# Reshaping a minibinder for a YcgN family protein

The starting design is a 63-residue minibinder that lays its strand alongside a strand of its target, a YcgN family cysteine cluster protein from Mesorhizobium. All structures and outcomes here are computed, not measured.

Target: MKQPRGWIALAWLLLAGDADAHDWYTGKKDPVLRYDCCGNKDCHPIDSRAVRETKDGYYVRLPRPAYLNEPQEPEWFIPRERAQVSIDDRYHLCERLMTFYRTIIPHTKFEAYYRFRWTCFFVPKGTS

Starting binder: GEVEFEYDDNHRKASLRNFVRIARSKLNPKEVKEAKAAMKEVLRERYPNASEGFFEELDAVLD

Computed backbone of the complex, before any changes:
């Protein structure tokens, strides 16, 4: 016999989780290029220590996974006009892991390699 | 490698057209044919659950 309503209860708990709380990126666009920032899976808060503000914009340096054998740009410069205000007191970055294909010798096989590219950048309200 | 290009899931056909242009500029006709066949196999591995119609549209760009 049994009383197994756990699947239903678990489903309700998952639905009540955090989807609405983390979806504020949806619909945001780069203020200059007007391209979409991506979905919420491409955007995340970043440590303020990764960001250095100057009069012309922001320098952003993020750690990259060691397993990426392809060189990644070590630091991005983000012009001030491309920064937009975050909903909270944190920096946020939207970025994509772009795919490239290149041939391996001989010419009948490809390998993929990846590079990060940022798409949108958000700064805290009242950034000092 | 001799051929290298960016593939964007949001602009699949444009990415493949760029691949064909690059391949034709760097490879002889036999090698281009081989590279196109290799790329078709890559696409099947990348989209294991896609319909045959999906692949027909991409293959048309490569052919």
């Amino acid at each position: 016999m049994k009383q197994p309503r756990g699947w239903i209860a678990l489903a309700w708990l998952l639905l009540a989780g955090d989807a609405d709380a983390h979806d504020w990126y949806t619909g945001k666009k780069d203020p200059v290029l007007r391209y979409d920032c991506c979905g919420n899976k491409d955007c995340h808060p970043i440590d303020s220590r990764a960001v250095r503000e100057t009069k012309d914009g922001y320098y952003v340096r993020l750690p990259r996974p060691a397993y990426l054998n392809e060189p990644q740009e070590p630091e991005w410069f983000i012009p001030r006009e491309r920064a937009q205000v975050s909903i909270d007191d944190r920096y946020h970055l939207c970025e994509r892991l772009m795919t490239f294909y290149r041939t391996i010798i001989p010419h009948t096989k490809f390998e993929a390699y990846y590079r990060f590219r940022w798409t949108c950048f958000f700064v805290p309200k009242g950034t000092s | 490698g001799e051929v290298e290009f960016e593939y964007d899931d949001n602009h699949r056909k444009a990415s493949l057209r760029n691949f064909v242009r690059i391949a034709r500029s760097k490879l002889n006709p036999k090698e281009v044919k081989e590279a196109k066949a290799a790329m078709k196999e890559v696409l099947r591995e990348r989209y294991p659950n896609a319909s045959e119609g999906f692949f027909e549209e991409l293959d048309a760009v490569l052919d």

The binder's Val3, Phe5 and Tyr7 form backbone hydrogen bonds with the target's Thr103, Tyr101 and Thr99, while its second helix rests against target Tyr101 and Phe110. Each round makes substitutions in the incumbent, the best binder so far, and only improvements carry forward.

Round 1. How do leucine in place of Glu6, which lies against target Met98 and Phe100, and aspartate in place of Ala35, which grazes target His107 and Phe110, alter recognition? Predicted recognition worsens. No reliable pose emerges, and either substitution could be responsible.

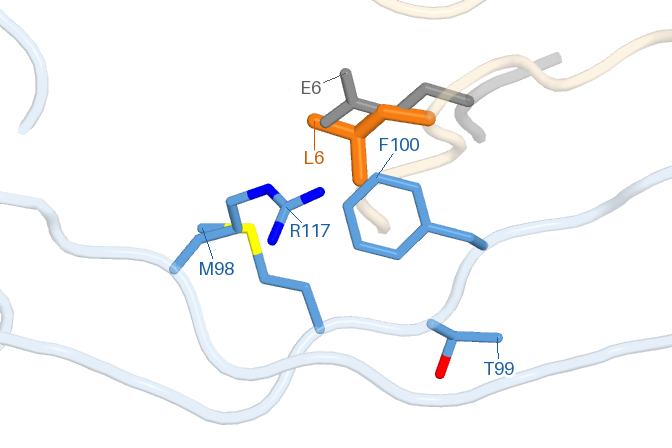
Leucine (orange) replaces Glu6 (gray) near target Met98, Phe100 and Arg117 (blue). Dashes in these pictures mark polar contacts in a single prediction; a bond that most other predictions lack is treated as absent in the text.

Round 2. Is affinity lost with isoleucine for Glu2, alanine for Glu31 and serine for Ala38? The originals respectively brush target Thr103, meet its His107 and rest on its Thr108 and Phe110. Yes, predicted affinity falls sharply. The pose is uncertain, but polar serine may suit that aromatic patch poorly.

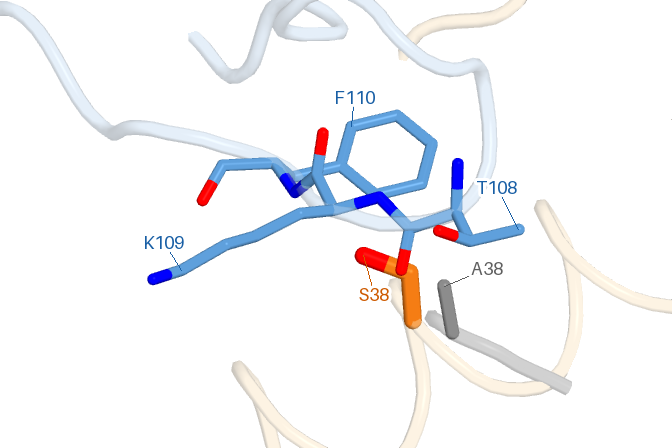
Serine replaces Ala38 near target Thr108 and Phe110, overlaid on the earlier pose.

Round 3. Is leucine in place of Val3, paired with target Thr103, worth pursuing alongside tyrosine for Glu34 and asparagine for Ala35, both skimming target His107? No, predicted binding is far worse. All three side chains grow, so crowding is possible, though no dependable pose shows it.

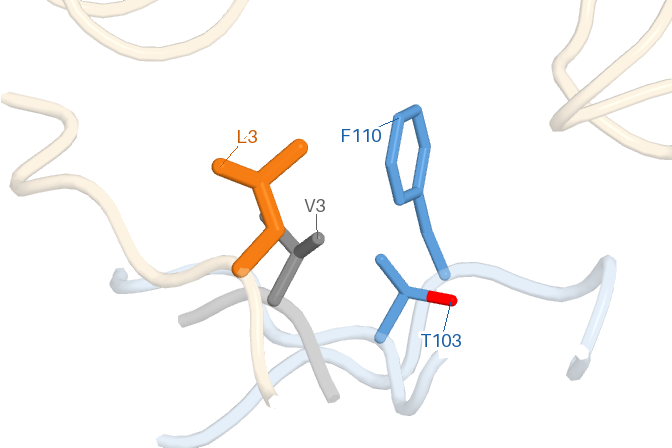
Leucine replaces Val3 near target Thr103 and Phe110.

Round 4. How does tryptophan in place of Glu6, over target Met98 and Phe100, alter recognition? Modelled recognition worsens, with no settled placement. Despite the hydrophobic neighbours, this strand position may lack room for so large a ring.

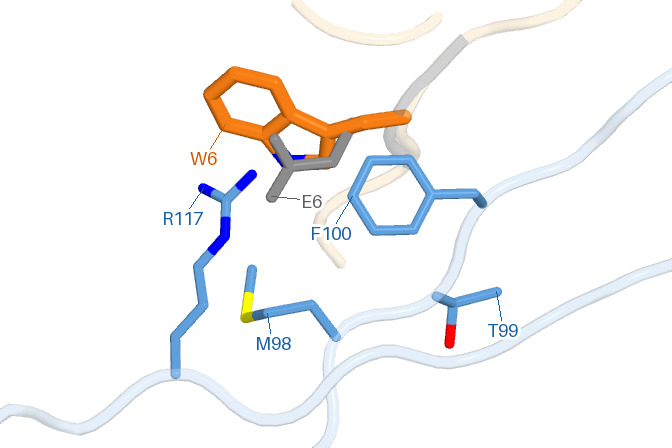
Tryptophan replaces Glu6 near target Met98 and Phe100, overlaid on the earlier pose.

Round 5. Does leucine in place of Phe19, which reaches from the first helix to target Phe110, leave less affinity? Yes, less is predicted. The new contacts are unclear, but leucine probably cannot reproduce the ring's packing, against the target or within the binder.

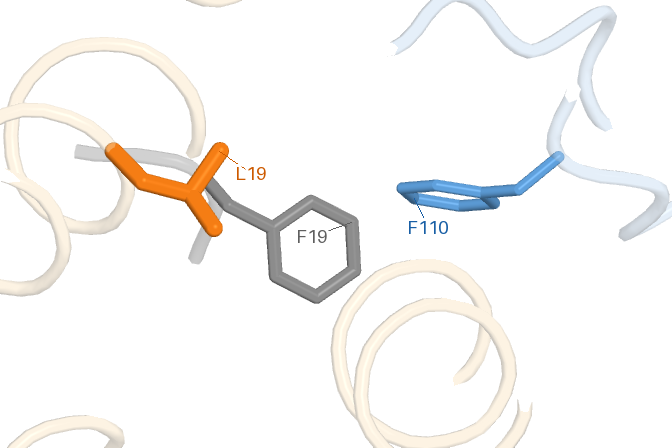
Leucine replaces Phe19 near target Phe110.

Round 6. Are methionine for Phe5 and tryptophan for Val42 worth pursuing, where both originals touch target Tyr101 and the valine also meets its Phe110? No, computed binding is much worse and the pose unresolved. Losing the strand's ring or overfilling the helix position could disrupt this aromatic cluster.

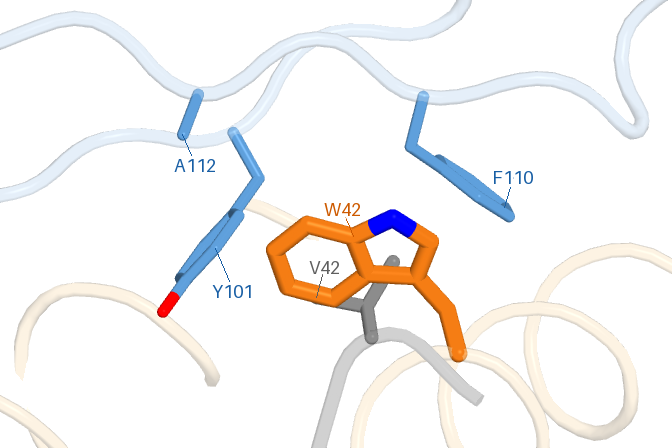
Tryptophan replaces Val42 near target Tyr101, Phe110 and Ala112.

Round 7. How does recognition respond to phenylalanine in place of Tyr7, which contacts target Thr99 and Tyr101, and asparagine in place of His11, a loop residue without a lasting partner? Predicted recognition improves, and both enter the incumbent. Phe7 keeps the same contacts without the hydroxyl and Asn11 remains free, so contacts do not explain the gain.

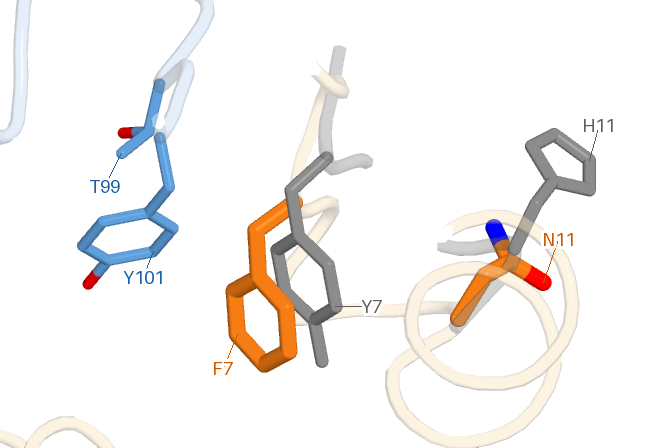
Phenylalanine replaces Tyr7 and asparagine replaces His11, with target Thr99 and Tyr101.

Round 8. Does affinity drop with proline for Glu6, now salt-bridged to target Arg96 and touching its Phe100, and aspartate for Asn10, which grazes target Asn40? Yes, predicted affinity drops steeply, leaving no trustworthy pose. Proline removes a charge and constrains the strand, but the new loop charge could also be responsible.

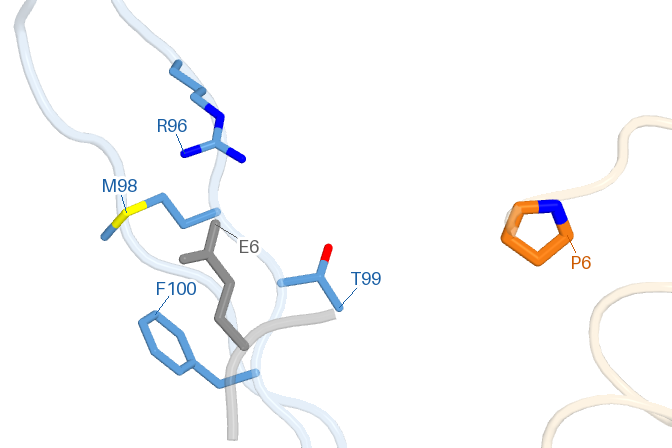
Proline replaces Glu6 near target Arg96 and Phe100, overlaid on the earlier pose.

Round 9. Are glutamine for Glu4, methionine for Phe5 and leucine for Asn10 worth pursuing? Glu4 hydrogen-bonds to target Tyr113 beside its Arg102, Phe5 meets its Tyr101, and Asn10 brushes its Asn40. No, expected binding is far weaker. Without a clear pose, the lost charge and lost ring are only suspects.

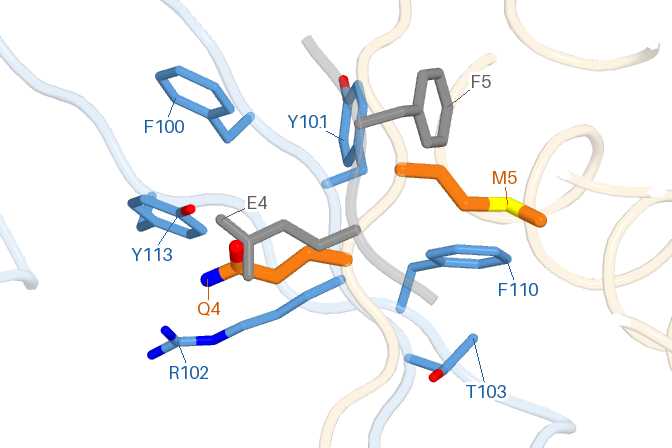
Methionine replaces Phe5 and glutamine replaces Glu4 near target Tyr101, Arg102 and Tyr113, overlaid on the earlier pose.

Round 10. How does valine in place of Ala35, at the fringe of target His107 and Phe110, alter recognition? Predicted recognition is essentially unchanged, so alanine stays. Valine also reaches target Thr103, but its contacts may be too light to matter. New packing elsewhere, on target Met98 and Tyr35, brings no net benefit.

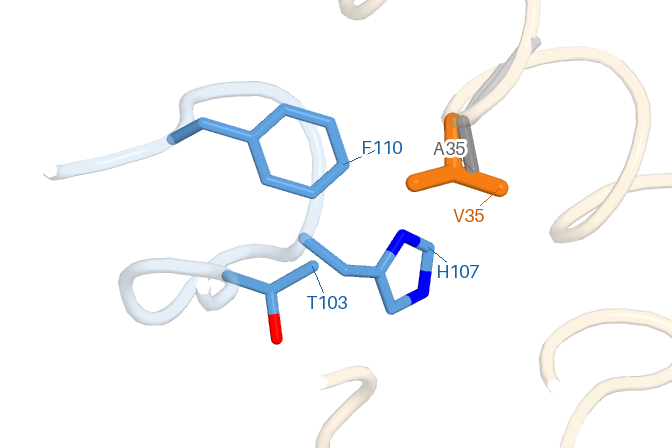
Valine replaces Ala35 near target Thr103, His107 and Phe110, with the old binder overlaid on the new pose.

Round 11. Is less affinity retained with serine for Glu2, backbone-bonded to target Thr103, and tyrosines for Phe5 and Phe19, which meet target Tyr101 and Phe110 respectively? Yes, far less is predicted. The binder cannot be placed reliably, but burying hydroxyls among these rings may be costly.

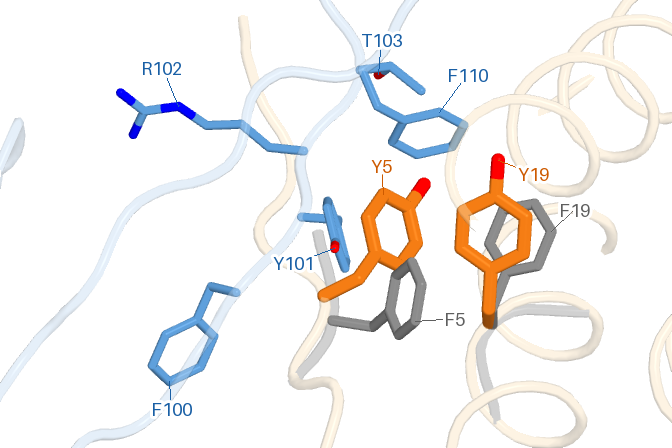
Tyrosines replace Phe5 and Phe19 near target Tyr101 and Phe110, overlaid on the earlier pose.

Round 12. Is glutamate in place of Asp9, a loop residue with no persistent target contact, worth pursuing? Yes, it is predicted to bind better and joins the incumbent. Glutamate finds no partner either, so the benefit may be indirect, perhaps through loop shape.

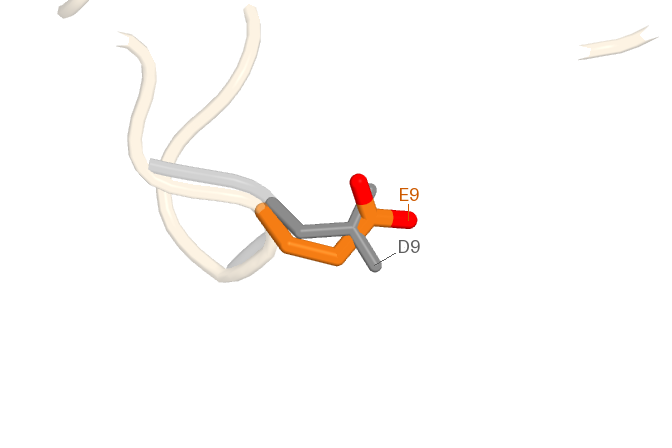
Glutamate replaces Asp9, with no target residue close enough to draw.

Round 13. How is recognition affected by tyrosine for Glu4, which engages target Arg102 and Tyr113, and lysine for Ala38, which sits against target Thr108 and Phe110? Computed recognition worsens greatly and the pose is doubtful. Removing an acid beside arginine may hurt, as may forcing a long, charged chain into alanine's space.

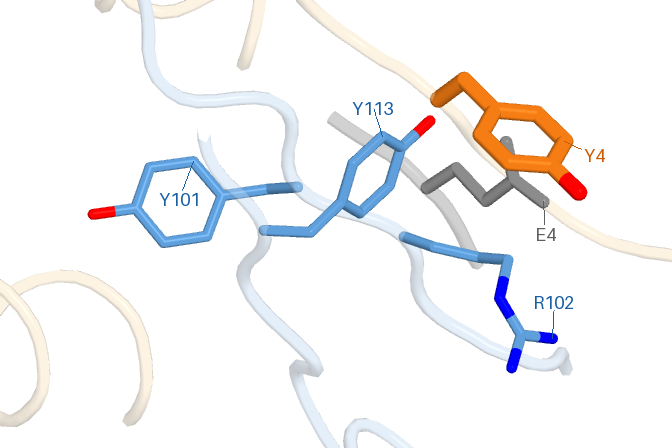
Tyrosine replaces Glu4 near target Tyr101, Arg102 and Tyr113.

Round 14. Does affinity fall with phenylalanine for Leu27 and aspartate for Glu31, both against target His107, plus lysine for Arg46, which hydrogen-bonds to target Tyr101? Yes, predicted affinity falls. Phe27 settles on target Thr103 and Ile105, but Asp31 only skims target Pro106 and Lys46 loses the hydrogen bond. Binder Glu2 and Val3 also lose contacts with Thr103, suggesting that the new ring competes with the strand.

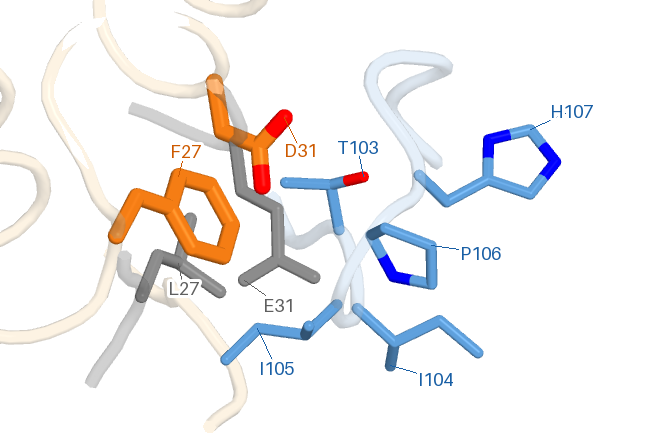
Phenylalanine replaces Leu27 and aspartate replaces Glu31 along target Thr103 to His107.

Round 15. Are glycine for Phe5, against target Tyr101, and serine for Leu27, against target His107, worth pursuing? No, modelled binding is far worse, with no convincing pose. Both remove hydrophobic surface, and flexible glycine may also loosen the strand.

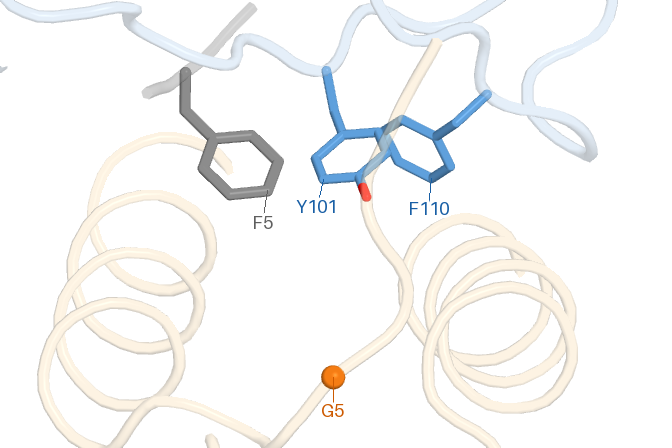
Glycine replaces Phe5 near target Tyr101 and Phe110, overlaid on the earlier pose.

Round 16. How do isoleucine for Glu2, aspartate for Glu9 and phenylalanine for Met39 alter recognition? Glu2 now bonds to target Thr103 and His107, Glu9 is unpartnered, and Met39 touches target Tyr101 and Phe110. Predicted recognition is about the same, so the incumbent stays. Ile2 loses the hydrogen bonds, Phe39 keeps methionine's partners, and binder Phe5 reaches target Phe110. Gains and losses may cancel.

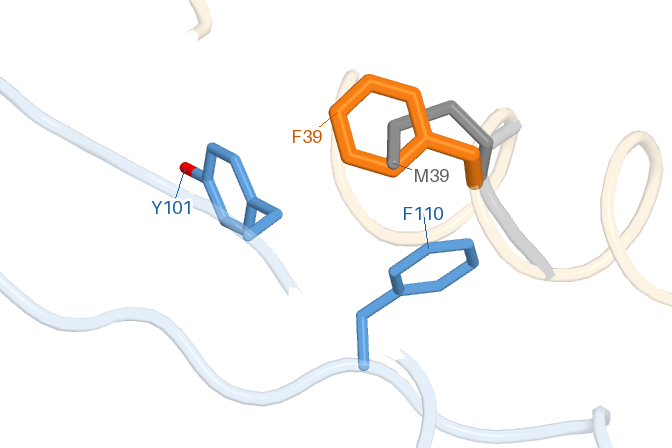
Phenylalanine replaces Met39 near target Tyr101 and Phe110.

Round 17. Is less affinity retained with prolines for Glu6 and Arg12 and glutamate for Asn18? Glu6 contacts target Arg96, Met98 and Phe100, while the other two, in the first helix, have no regular partners. No, predicted affinity is far greater, and all three enter the incumbent. The pose shifts: Glu18 lies against target Leu33, hydrogen-bonds to its Tyr35 and forms salt bridges with its Arg82 and Arg117. Pro6 meets target Phe100 and Arg117, Pro12 stays free, and binder Glu2 pairs with target Arg102. An acid between two arginines plausibly drives the gain, especially as Pro6 fared badly in other company in round 8, but no substitution is isolated.

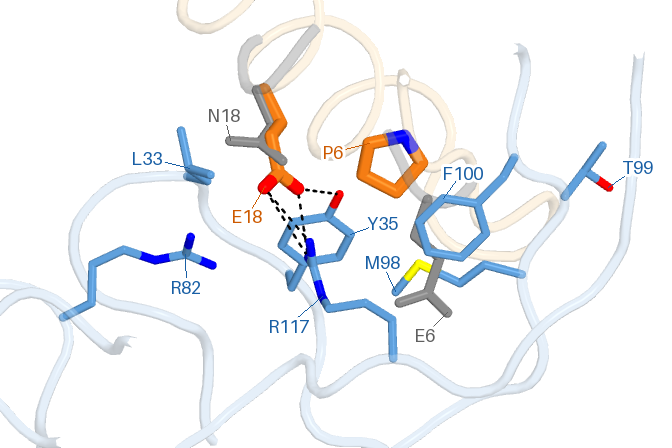
Proline replaces Glu6 and glutamate replaces Asn18 near target Tyr35, Arg82, Phe100 and Arg117, with the old binder overlaid on the new pose.

Round 18. Are glutamate for Arg17, isoleucine for Phe19 and methionine for Arg46 worth pursuing? Arg17 bonds to the backbone of target Leu33, Phe19 grazes target Phe110, and Arg46 bonds to target Thr99 and Tyr101. No, predicted binding is far worse. Glu17 hardly reaches Leu33, Ile19 loses touch, and Met46 rests on target Tyr101 and Ala112. That packing probably cannot repay the arginines' lost hydrogen bonds.

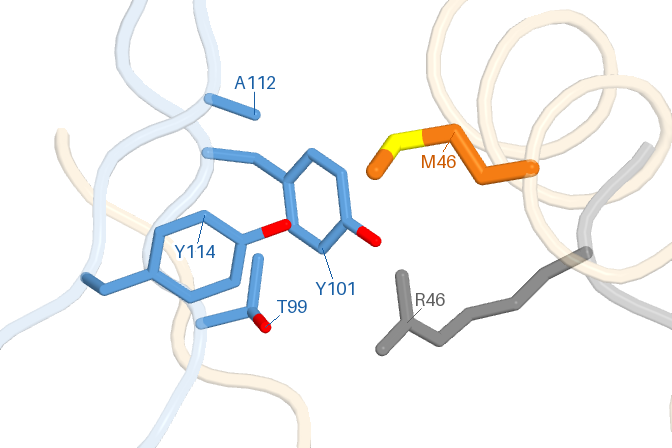
Methionine replaces Arg46 near target Thr99, Tyr101 and Ala112.

The best design comes from round 17, with a confidently modelled interface and far better predicted binding than the start. It carries Pro6, Phe7, Glu9, Asn11, Pro12 and Glu18.

Final binder: GEVEFPFDENNPKASLREFVRIARSKLNPKEVKEAKAAMKEVLRERYPNASEGFFEELDAVLD

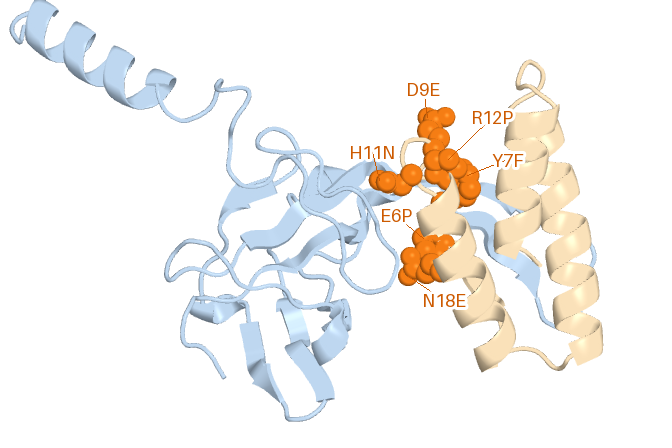
The final complex shows the target in pale blue, the binder in pale orange and side chains changed from the start as orange spheres.

The predictions favor a binder strand whose positions 3, 5 and 7 pair with target Thr103, Tyr101 and Thr99. Around target Tyr101 and Phe110, they favor nonpolar side chains: phenylalanine at 5, 7 and 19, alanine at 38, valine at 42, and methionine or possibly phenylalanine at 39. Acids at binder positions 2, 4, 8 and 18 complement the target's arginines, while binder Arg17 and Arg46 supply hydrogen bonds.

They disfavor tryptophan at 6 and leucine at 19, each tested alone. Combined substitutions also suggest avoiding the loss of Phe5 or Glu4, polar residues at 38, bulk at 42 and replacement of Arg46. Proline at 6 appears to depend on the substitutions that accompany it.